Student: What is the target, and where does the binder sit on it?

Tutor: It is venom allergen 2 from the fire ant Solenopsis invicta. The binder, a nanobody, is modelled against a patch of helices and neighbouring loops. Every structure and outcome here is a computed prediction of the interface, with no experiment behind it.

Student: Here is the target: DNKELKIIRKDVAECLRTLPKCGNQPDDPLARVDVWHCAMAKRGVYDNPDPAVIKERSMKMCTKIITDPANVENCKKVASRCVDRETQGPKSNRQKAVNIIGCALRAGVAETTVLARKK

And the starting nanobody: EVQLVESGGGVVQPGRSLRLSCAASGFTFSDYSMHWVRQAPGKGLEWIGNIYTGGLTKYNPSLKSLVTISRDDSTNTLYLQMNSLRAEDTAIYYCARGDPGIVGSYNPSYLDYWGKGTLVTVSS

In silico complex, binder last:
Amino acid sequence: DNKELKIIRKDVAECLRTLPKCGNQPDDPLARVDVWHCAMAKRGVYDNPDPAVIKERSMKMCTKIITDPANVENCKKVASRCVDRETQGPKSNRQKAVNIIGCALRAGVAETTVLARKK
Amino acid sequence: EVQLVESGGGVVQPGRSLRLSCAASGFTFSDYSMHWVRQAPGKGLEWIGNIYTGGLTKYNPSLKSLVTISRDDSTNTLYLQMNSLRAEDTAIYYCARGDPGIVGSYNPSYLDYWGKGTLVTVSS
Repeated sequence: DNKELKIIRKDVAECLRTLPKCGNQPDDPLARVDVWHCAMAKRGVYDNPDPAVIKERSMKMCTKIITDPANVENCKKVASRCVDRETQGPKSNRQKAVNIIGCALRAGVAETTVLARKK
Repeated sequence: EVQLVESGGGVVQPGRSLRLSCAASGFTFSDYSMHWVRQAPGKGLEWIGNIYTGGLTKYNPSLKSLVTISRDDSTNTLYLQMNSLRAEDTAIYYCARGDPGIVGSYNPSYLDYWGKGTLVTVSS
């Protein structure tokens, strides 16, 4: 649990170093959709473009980064809905993955994770 | 063209309640996080809170007991309920749309479209 979170925090730091920095940058790097996408991609969530596999891995990630059981279940429901919605049509697999994580973030899932905690 | 139009402001006595509305058009309202921000005379912008898609809310801790944000996706309307109003709640109240790529920030500079605001004056 602590080990998984340390790996994810390290991945976030590396993502922040390598992603473009256009315009105003938020103080919390986990406000950025592209940072979340990069970090989750490093964990292998999007390695297989099959929507069923993306759902499975996203739901597993929910259990790793959220401690409250009700919030875990909400994360899984949001992930399933966002995968179904955002994997339609001719977009590239990368764009679909970015859209999936954006959909989940706009539903507020990050607020329920231990990663997005703010003092 | 994205448009946000606030309404419901006016003069109100201390201790009373007030509900503000924000009518949205020109975009798919249900796909965006929506925010309320206020600016008291001579002060900077103060973020009040937001409501995510699906209805989850987050509030400025200093205002949490005084306000409730809601949305009606069928009418493209955002609401702010304010209770037990005080003189210090006198401000221009703005609704604003969240940036789709910067989500969960409470810094008003990351809100991409703003209404013109509605003035609330709390005066005895």

How do they meet?

Tutor: Numbering runs sequentially along each chain, with no antibody scheme. In CDR1, Asp31 forms a salt bridge with target Arg85, and its backbone hydrogen bonds to target Arg106. In CDR2, Tyr52, Thr53, Leu56 and Lys58 cover the target's Arg106, Ala107, Gly108 and Glu111. CDR3 makes backbone hydrogen bonds with target Ala31 and Val33, and lies against target Asn24 to Pro26, Leu105 and Arg106. Each mutant is made from the best design so far, the incumbent, and compared with it.

Student: What happens with Pro100 to Arg, in CDR3?

Tutor: Predicted binding is improved, and this mutant becomes the incumbent. The proline only grazes target Val33 and Arg106, whereas the arginine rests against Arg106. That brings two positive charges together, but arginines can stack, and the added contact may outweigh the repulsion. Removing proline could also free the loop's backbone.

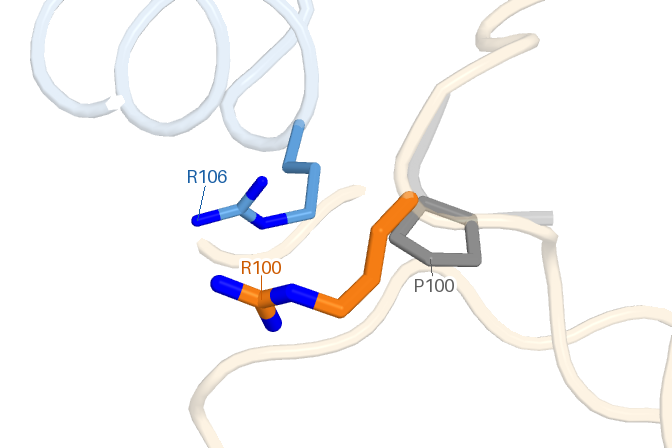
Pro100 to Arg beside target Arg106, with the old side chain in gray, the new one in orange and the target residue in blue. Here and below, any dashes link polar atoms that lie close in one sampled model; the description keeps to bonds found in a majority of the models.

Student: And Val103 to Lys, in the same loop?

Tutor: It ranks far worse, so valine stays. Val103 nestles against target Leu105 and Arg106 while its backbone pairs with that of target Ala31. With lysine, the nanobody has no reliable placement. A long, positive side chain probably suits this partly nonpolar spot poorly.

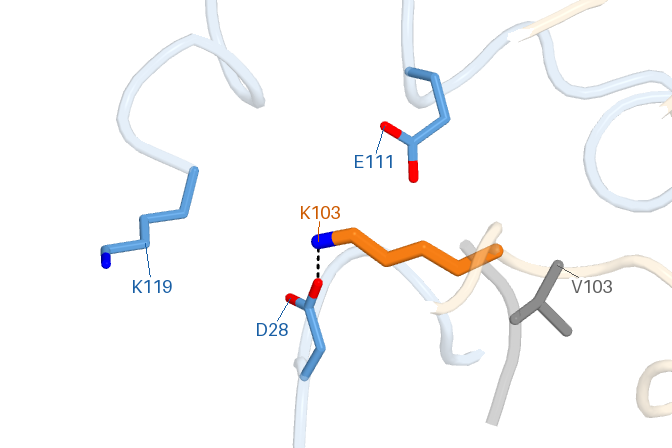
Val103 to Lys, with the earlier binder overlaid on the new pose and target Asp28, Glu111 and Lys119 drawn.

Student: How does Gly54 to Trp, in CDR2, fare?

Tutor: This mutant is expected to be a much weaker binder and is dropped. Glycine just brushes target Ala107. Tryptophan reaches target Val78, Arg81, Cys82, Arg85, Cys103 and Ala107, but the nanobody shifts. Despite some new contacts elsewhere, Gly101 and Val103 lose their backbone hydrogen bonds with target Val33 and Ala31. Making room for the ring seems to pull CDR3 out of register.

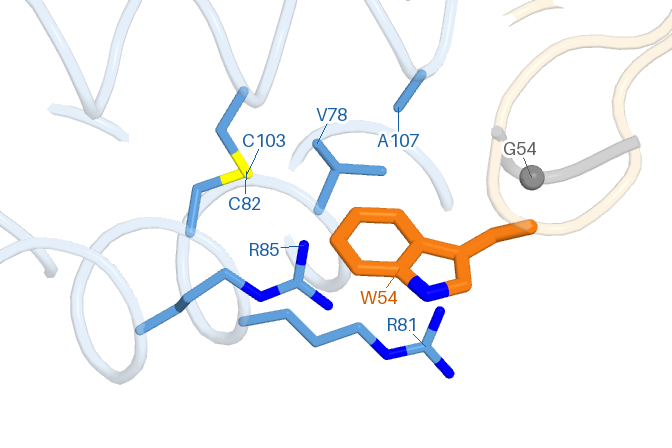
Gly54 to Trp among target Val78, Arg81, Cys82, Arg85, Cys103 and Ala107.

Student: What about Arg100 to Gln?

Tutor: It ranks lower, and arginine is retained. Glutamine removes the like-charge pairing, stays against target Arg106 and hydrogen bonds to it through both backbone and side chain. Binder Tyr106 also gains contacts with target Glu111 and Lys119. However, binder Asp31 loses its backbone bond to Arg106. That loss may matter, though the contacts don't settle it.

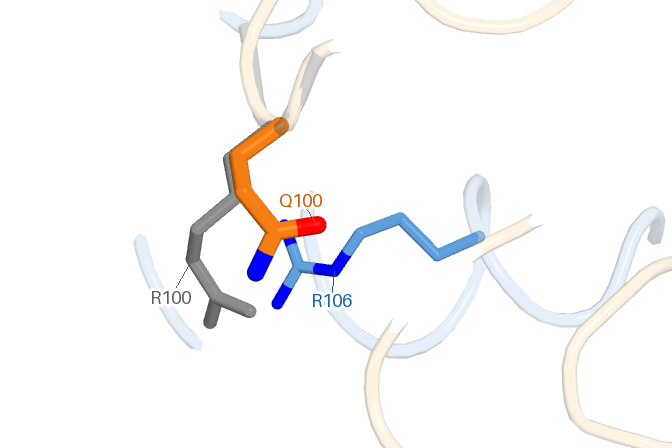
Arg100 to Gln next to target Arg106.

Student: What does Gly104 to Asp do in CDR3?

Tutor: Predicted binding is essentially unchanged, so the incumbent stands. Glycine skims target Glu111, and aspartate is similarly marginal against target Pro26 and Ala31. Elsewhere, the backbone of binder Arg100 gains a bond to target Arg106 and binder Lys58 meets the like-charged target Lys119, while Leu56 and Val103 lose contact with target Gly108 and Arg106, respectively. These changes may cancel out.

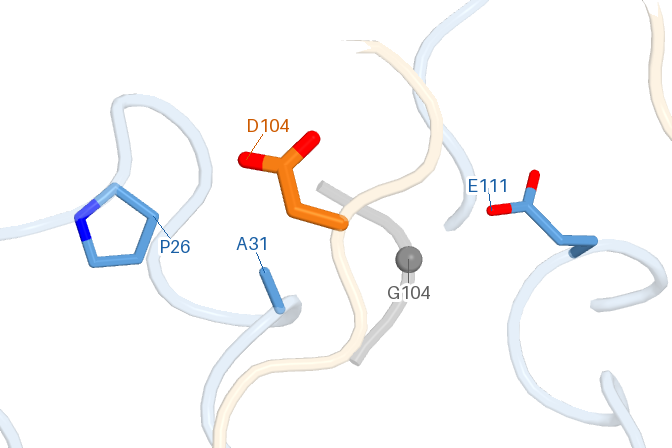
Gly104 to Asp with target Pro26, Ala31 and Glu111.

Student: And Arg100 to Trp?

Tutor: Predicted binding is sharply reduced, and the incumbent keeps its arginine. Where that residue lies along target Arg106, tryptophan leaves the whole arrangement uncertain. Its rigid double ring may be too bulky here.

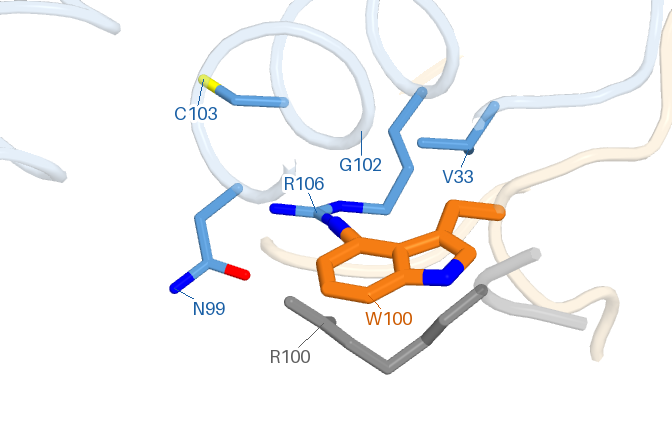
Arg100 to Trp with target Val33, Asn99, Gly102, Cys103 and Arg106.

Student: How about Leu56 to Phe, in CDR2?

Tutor: That ranks far lower and is discarded. Leucine sits on target Gly108, while the phenylalanine mutant finds no dependable docking position. Both side chains are hydrophobic, so shape is the likelier problem: glycine lets a neighbour approach the target's backbone closely, and a flat ring may not fit where leucine does.

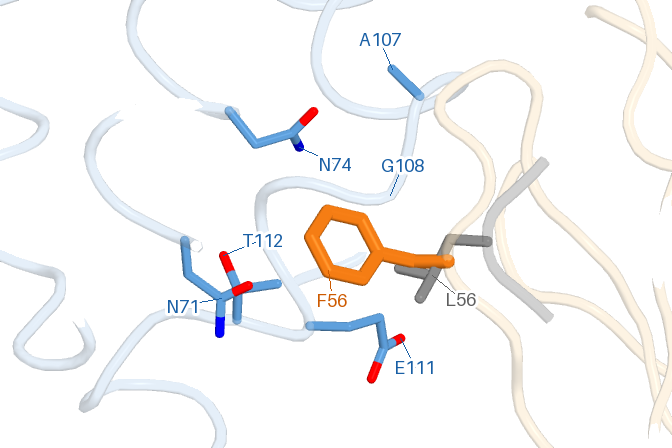
Leu56 to Phe with target Asn71, Asn74, Ala107, Gly108, Glu111 and Thr112.

Student: What comes of Ser33 to Thr, in CDR1?

Tutor: The mutation is predicted to stabilize the complex, and it joins Arg100 in the incumbent. Serine has no consistent contact with the target, but threonine touches target Arg106. Its extra methyl group plausibly fills a small gap beside the arginine, with the hydroxyl preserved.

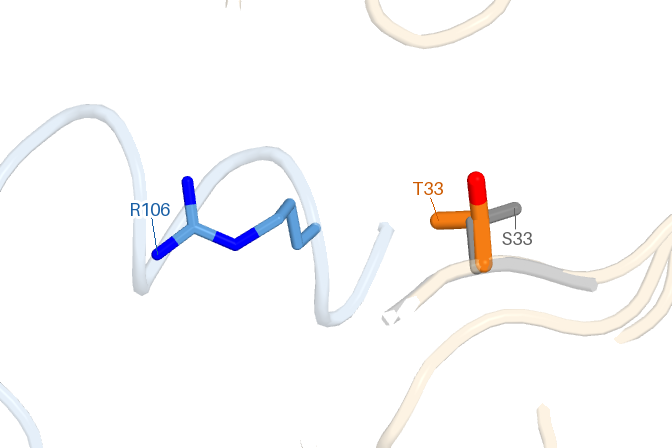
Ser33 to Thr beside target Arg106.

Student: And Arg100 to Tyr?

Tutor: It ranks worse, so arginine remains. In this incumbent, Arg100 is merely near target Arg106, while tyrosine presses against it and bonds to it through backbone and side chain. Peripheral contacts are traded, with binder Ile102, for example, exchanging target Arg32 for Ala31. As with glutamine, binder Asp31 loses its backbone bond to Arg106. The repetition suggests that these side chains compete with an existing hold on that arginine.

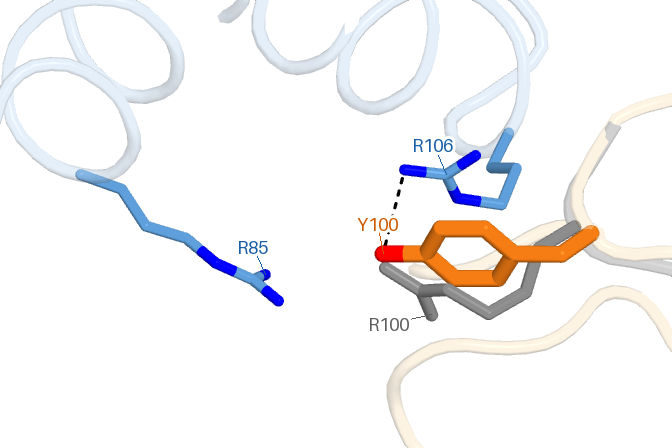
Arg100 to Tyr with target Arg85 and Arg106.

Student: What is the effect of Thr53 to Glu, in CDR2?

Tutor: A much weaker binder is expected, and the mutation is left behind. Thr53 lies against target Arg106, pairs with it backbone to backbone, and uses its hydroxyl to bond to the backbone of Arg106 and Ala107. The glutamate mutant has no trustworthy pose. Glutamate is longer and normally cannot donate a hydrogen bond, so it probably cannot reproduce that fit, even with a positive residue nearby.

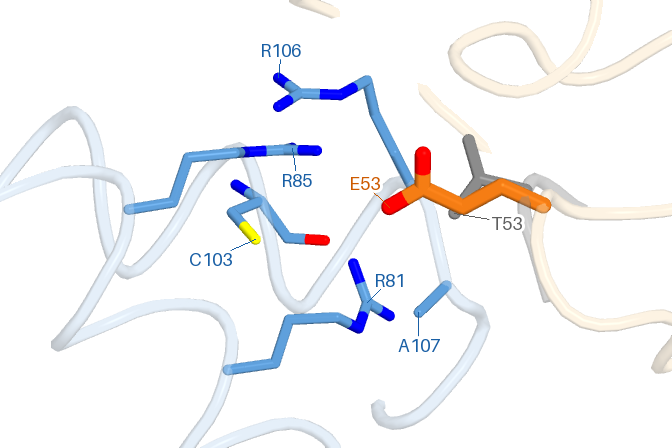
Thr53 to Glu with target Arg81, Arg85, Cys103, Arg106 and Ala107.

Student: How does Ser109 to Gln, in CDR3, compare?

Tutor: It ranks about level with the incumbent and is not adopted. Serine hardly reaches target Asn24, whereas the longer glutamine leans on it and forms a hydrogen bond. But binder Tyr110 loses its own contact with Asn24, and binder Lys58 ends up near the positive target Lys118. One contact seems simply to replace another.

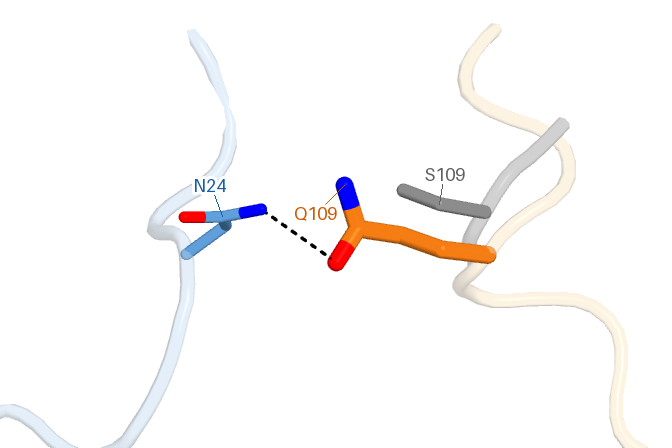
Ser109 to Gln beside target Asn24.

Student: What about Val103 to Phe?

Tutor: It is predicted to destabilize the complex greatly, so valine is kept. Valine's fit against target Leu105 and Arg106, with its backbone bond to target Ala31, gives way to a complex that cannot be modelled with confidence. Since lysine also fares badly, the position seems to need compactness, and being hydrophobic is not enough.

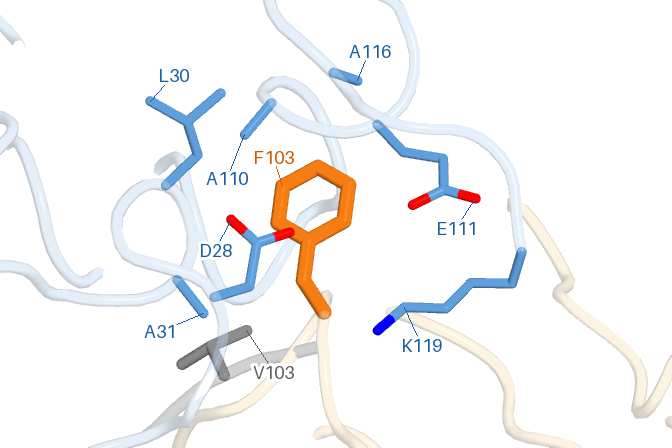
Val103 to Phe, with the earlier binder overlaid on the new pose and target Asp28, Leu30, Ala31, Ala110, Glu111, Ala116 and Lys119 drawn.

Student: And Gly54 to Ser?

Tutor: This mutant ranks higher and becomes the incumbent, carrying Thr33 and Arg100 along. Glycine's faint touch on target Ala107 turns into steady contact and a hydrogen bond to that residue's backbone. Unlike tryptophan, serine is apparently small enough to add an interaction without displacing the nanobody.

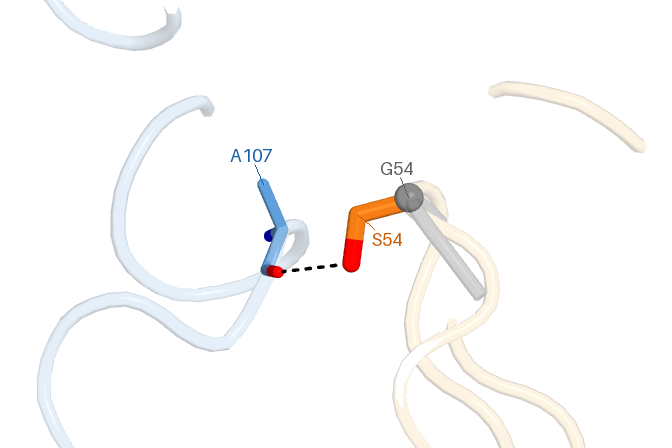
Gly54 to Ser beside target Ala107.

Student: What happens with Thr53 to Val?

Tutor: Predicted binding is greatly reduced, and threonine stays. Valine has nearly the same shape, but a methyl replaces the hydroxyl that bonds to the backbone of target Arg106 and Ala107, and no convincing pose emerges. Together with the glutamate result, this points to a need for a short hydrogen bond donor.

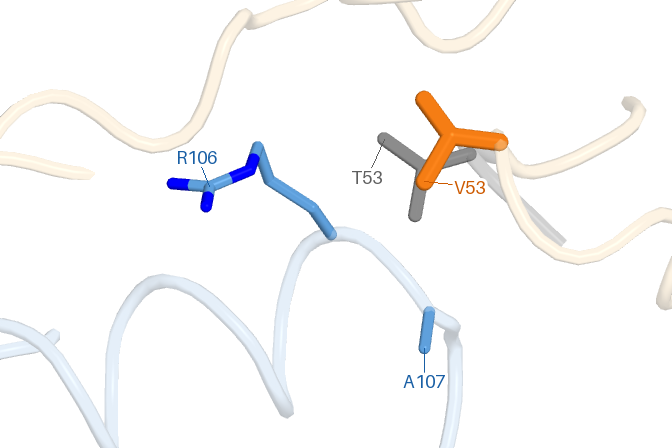
Thr53 to Val with target Arg106 and Ala107.

Student: Which design is best overall?

Tutor: The one combining Ser33 to Thr, Gly54 to Ser and Pro100 to Arg. It ranks far better than the start, and its interface is predicted with confidence.

Its sequence is: EVQLVESGGGVVQPGRSLRLSCAASGFTFSDYTMHWVRQAPGKGLEWIGNIYTSGLTKYNPSLKSLVTISRDDSTNTLYLQMNSLRAEDTAIYYCARGDRGIVGSYNPSYLDYWGKGTLVTVSS

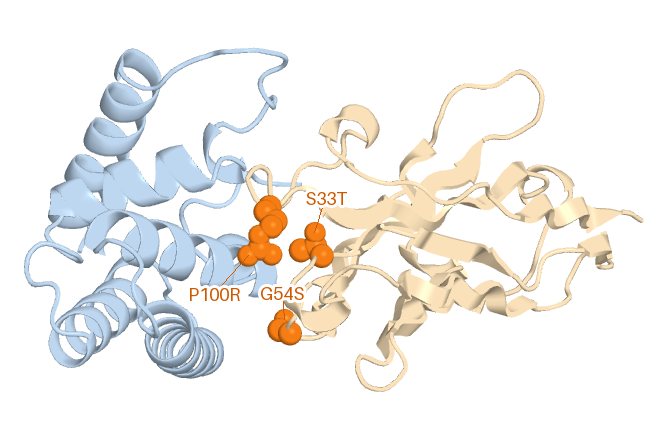
The whole final complex, with the target in pale blue, the binder in pale orange and the changed side chains Thr33, Ser54 and Arg100 as orange spheres.

Student: So what does this target want from a binder?

Tutor: The predictions favor surrounding target Arg106, here with binder Asp31, Thr33, Tyr52, Thr53, Arg100 and Val103, and bonding to the target's exposed backbone. That means small hydroxyl side chains at binder positions 53 and 54, threonine at 33 and compact valine at 103, with Gly101 and Val103 paired to the backbone of target Val33 and Ala31. At 100, arginine is the best residue tried, despite its charge.

Around that centre, the modelled interface keeps salt bridges from Asp31 to target Arg85 and from Lys58 to target Glu111, Leu56 on target Gly108, and Tyr110 across target Asn24 to Pro26, though of these only Leu56 is probed by mutation. The mutations at 104 and 109 offer no predicted gain. The predictions disfavor aromatic bulk at 54, 56, 100 and 103, lysine at 103, losing the hydroxyl at 53, and new contacts that come at the cost of existing backbone hydrogen bonds.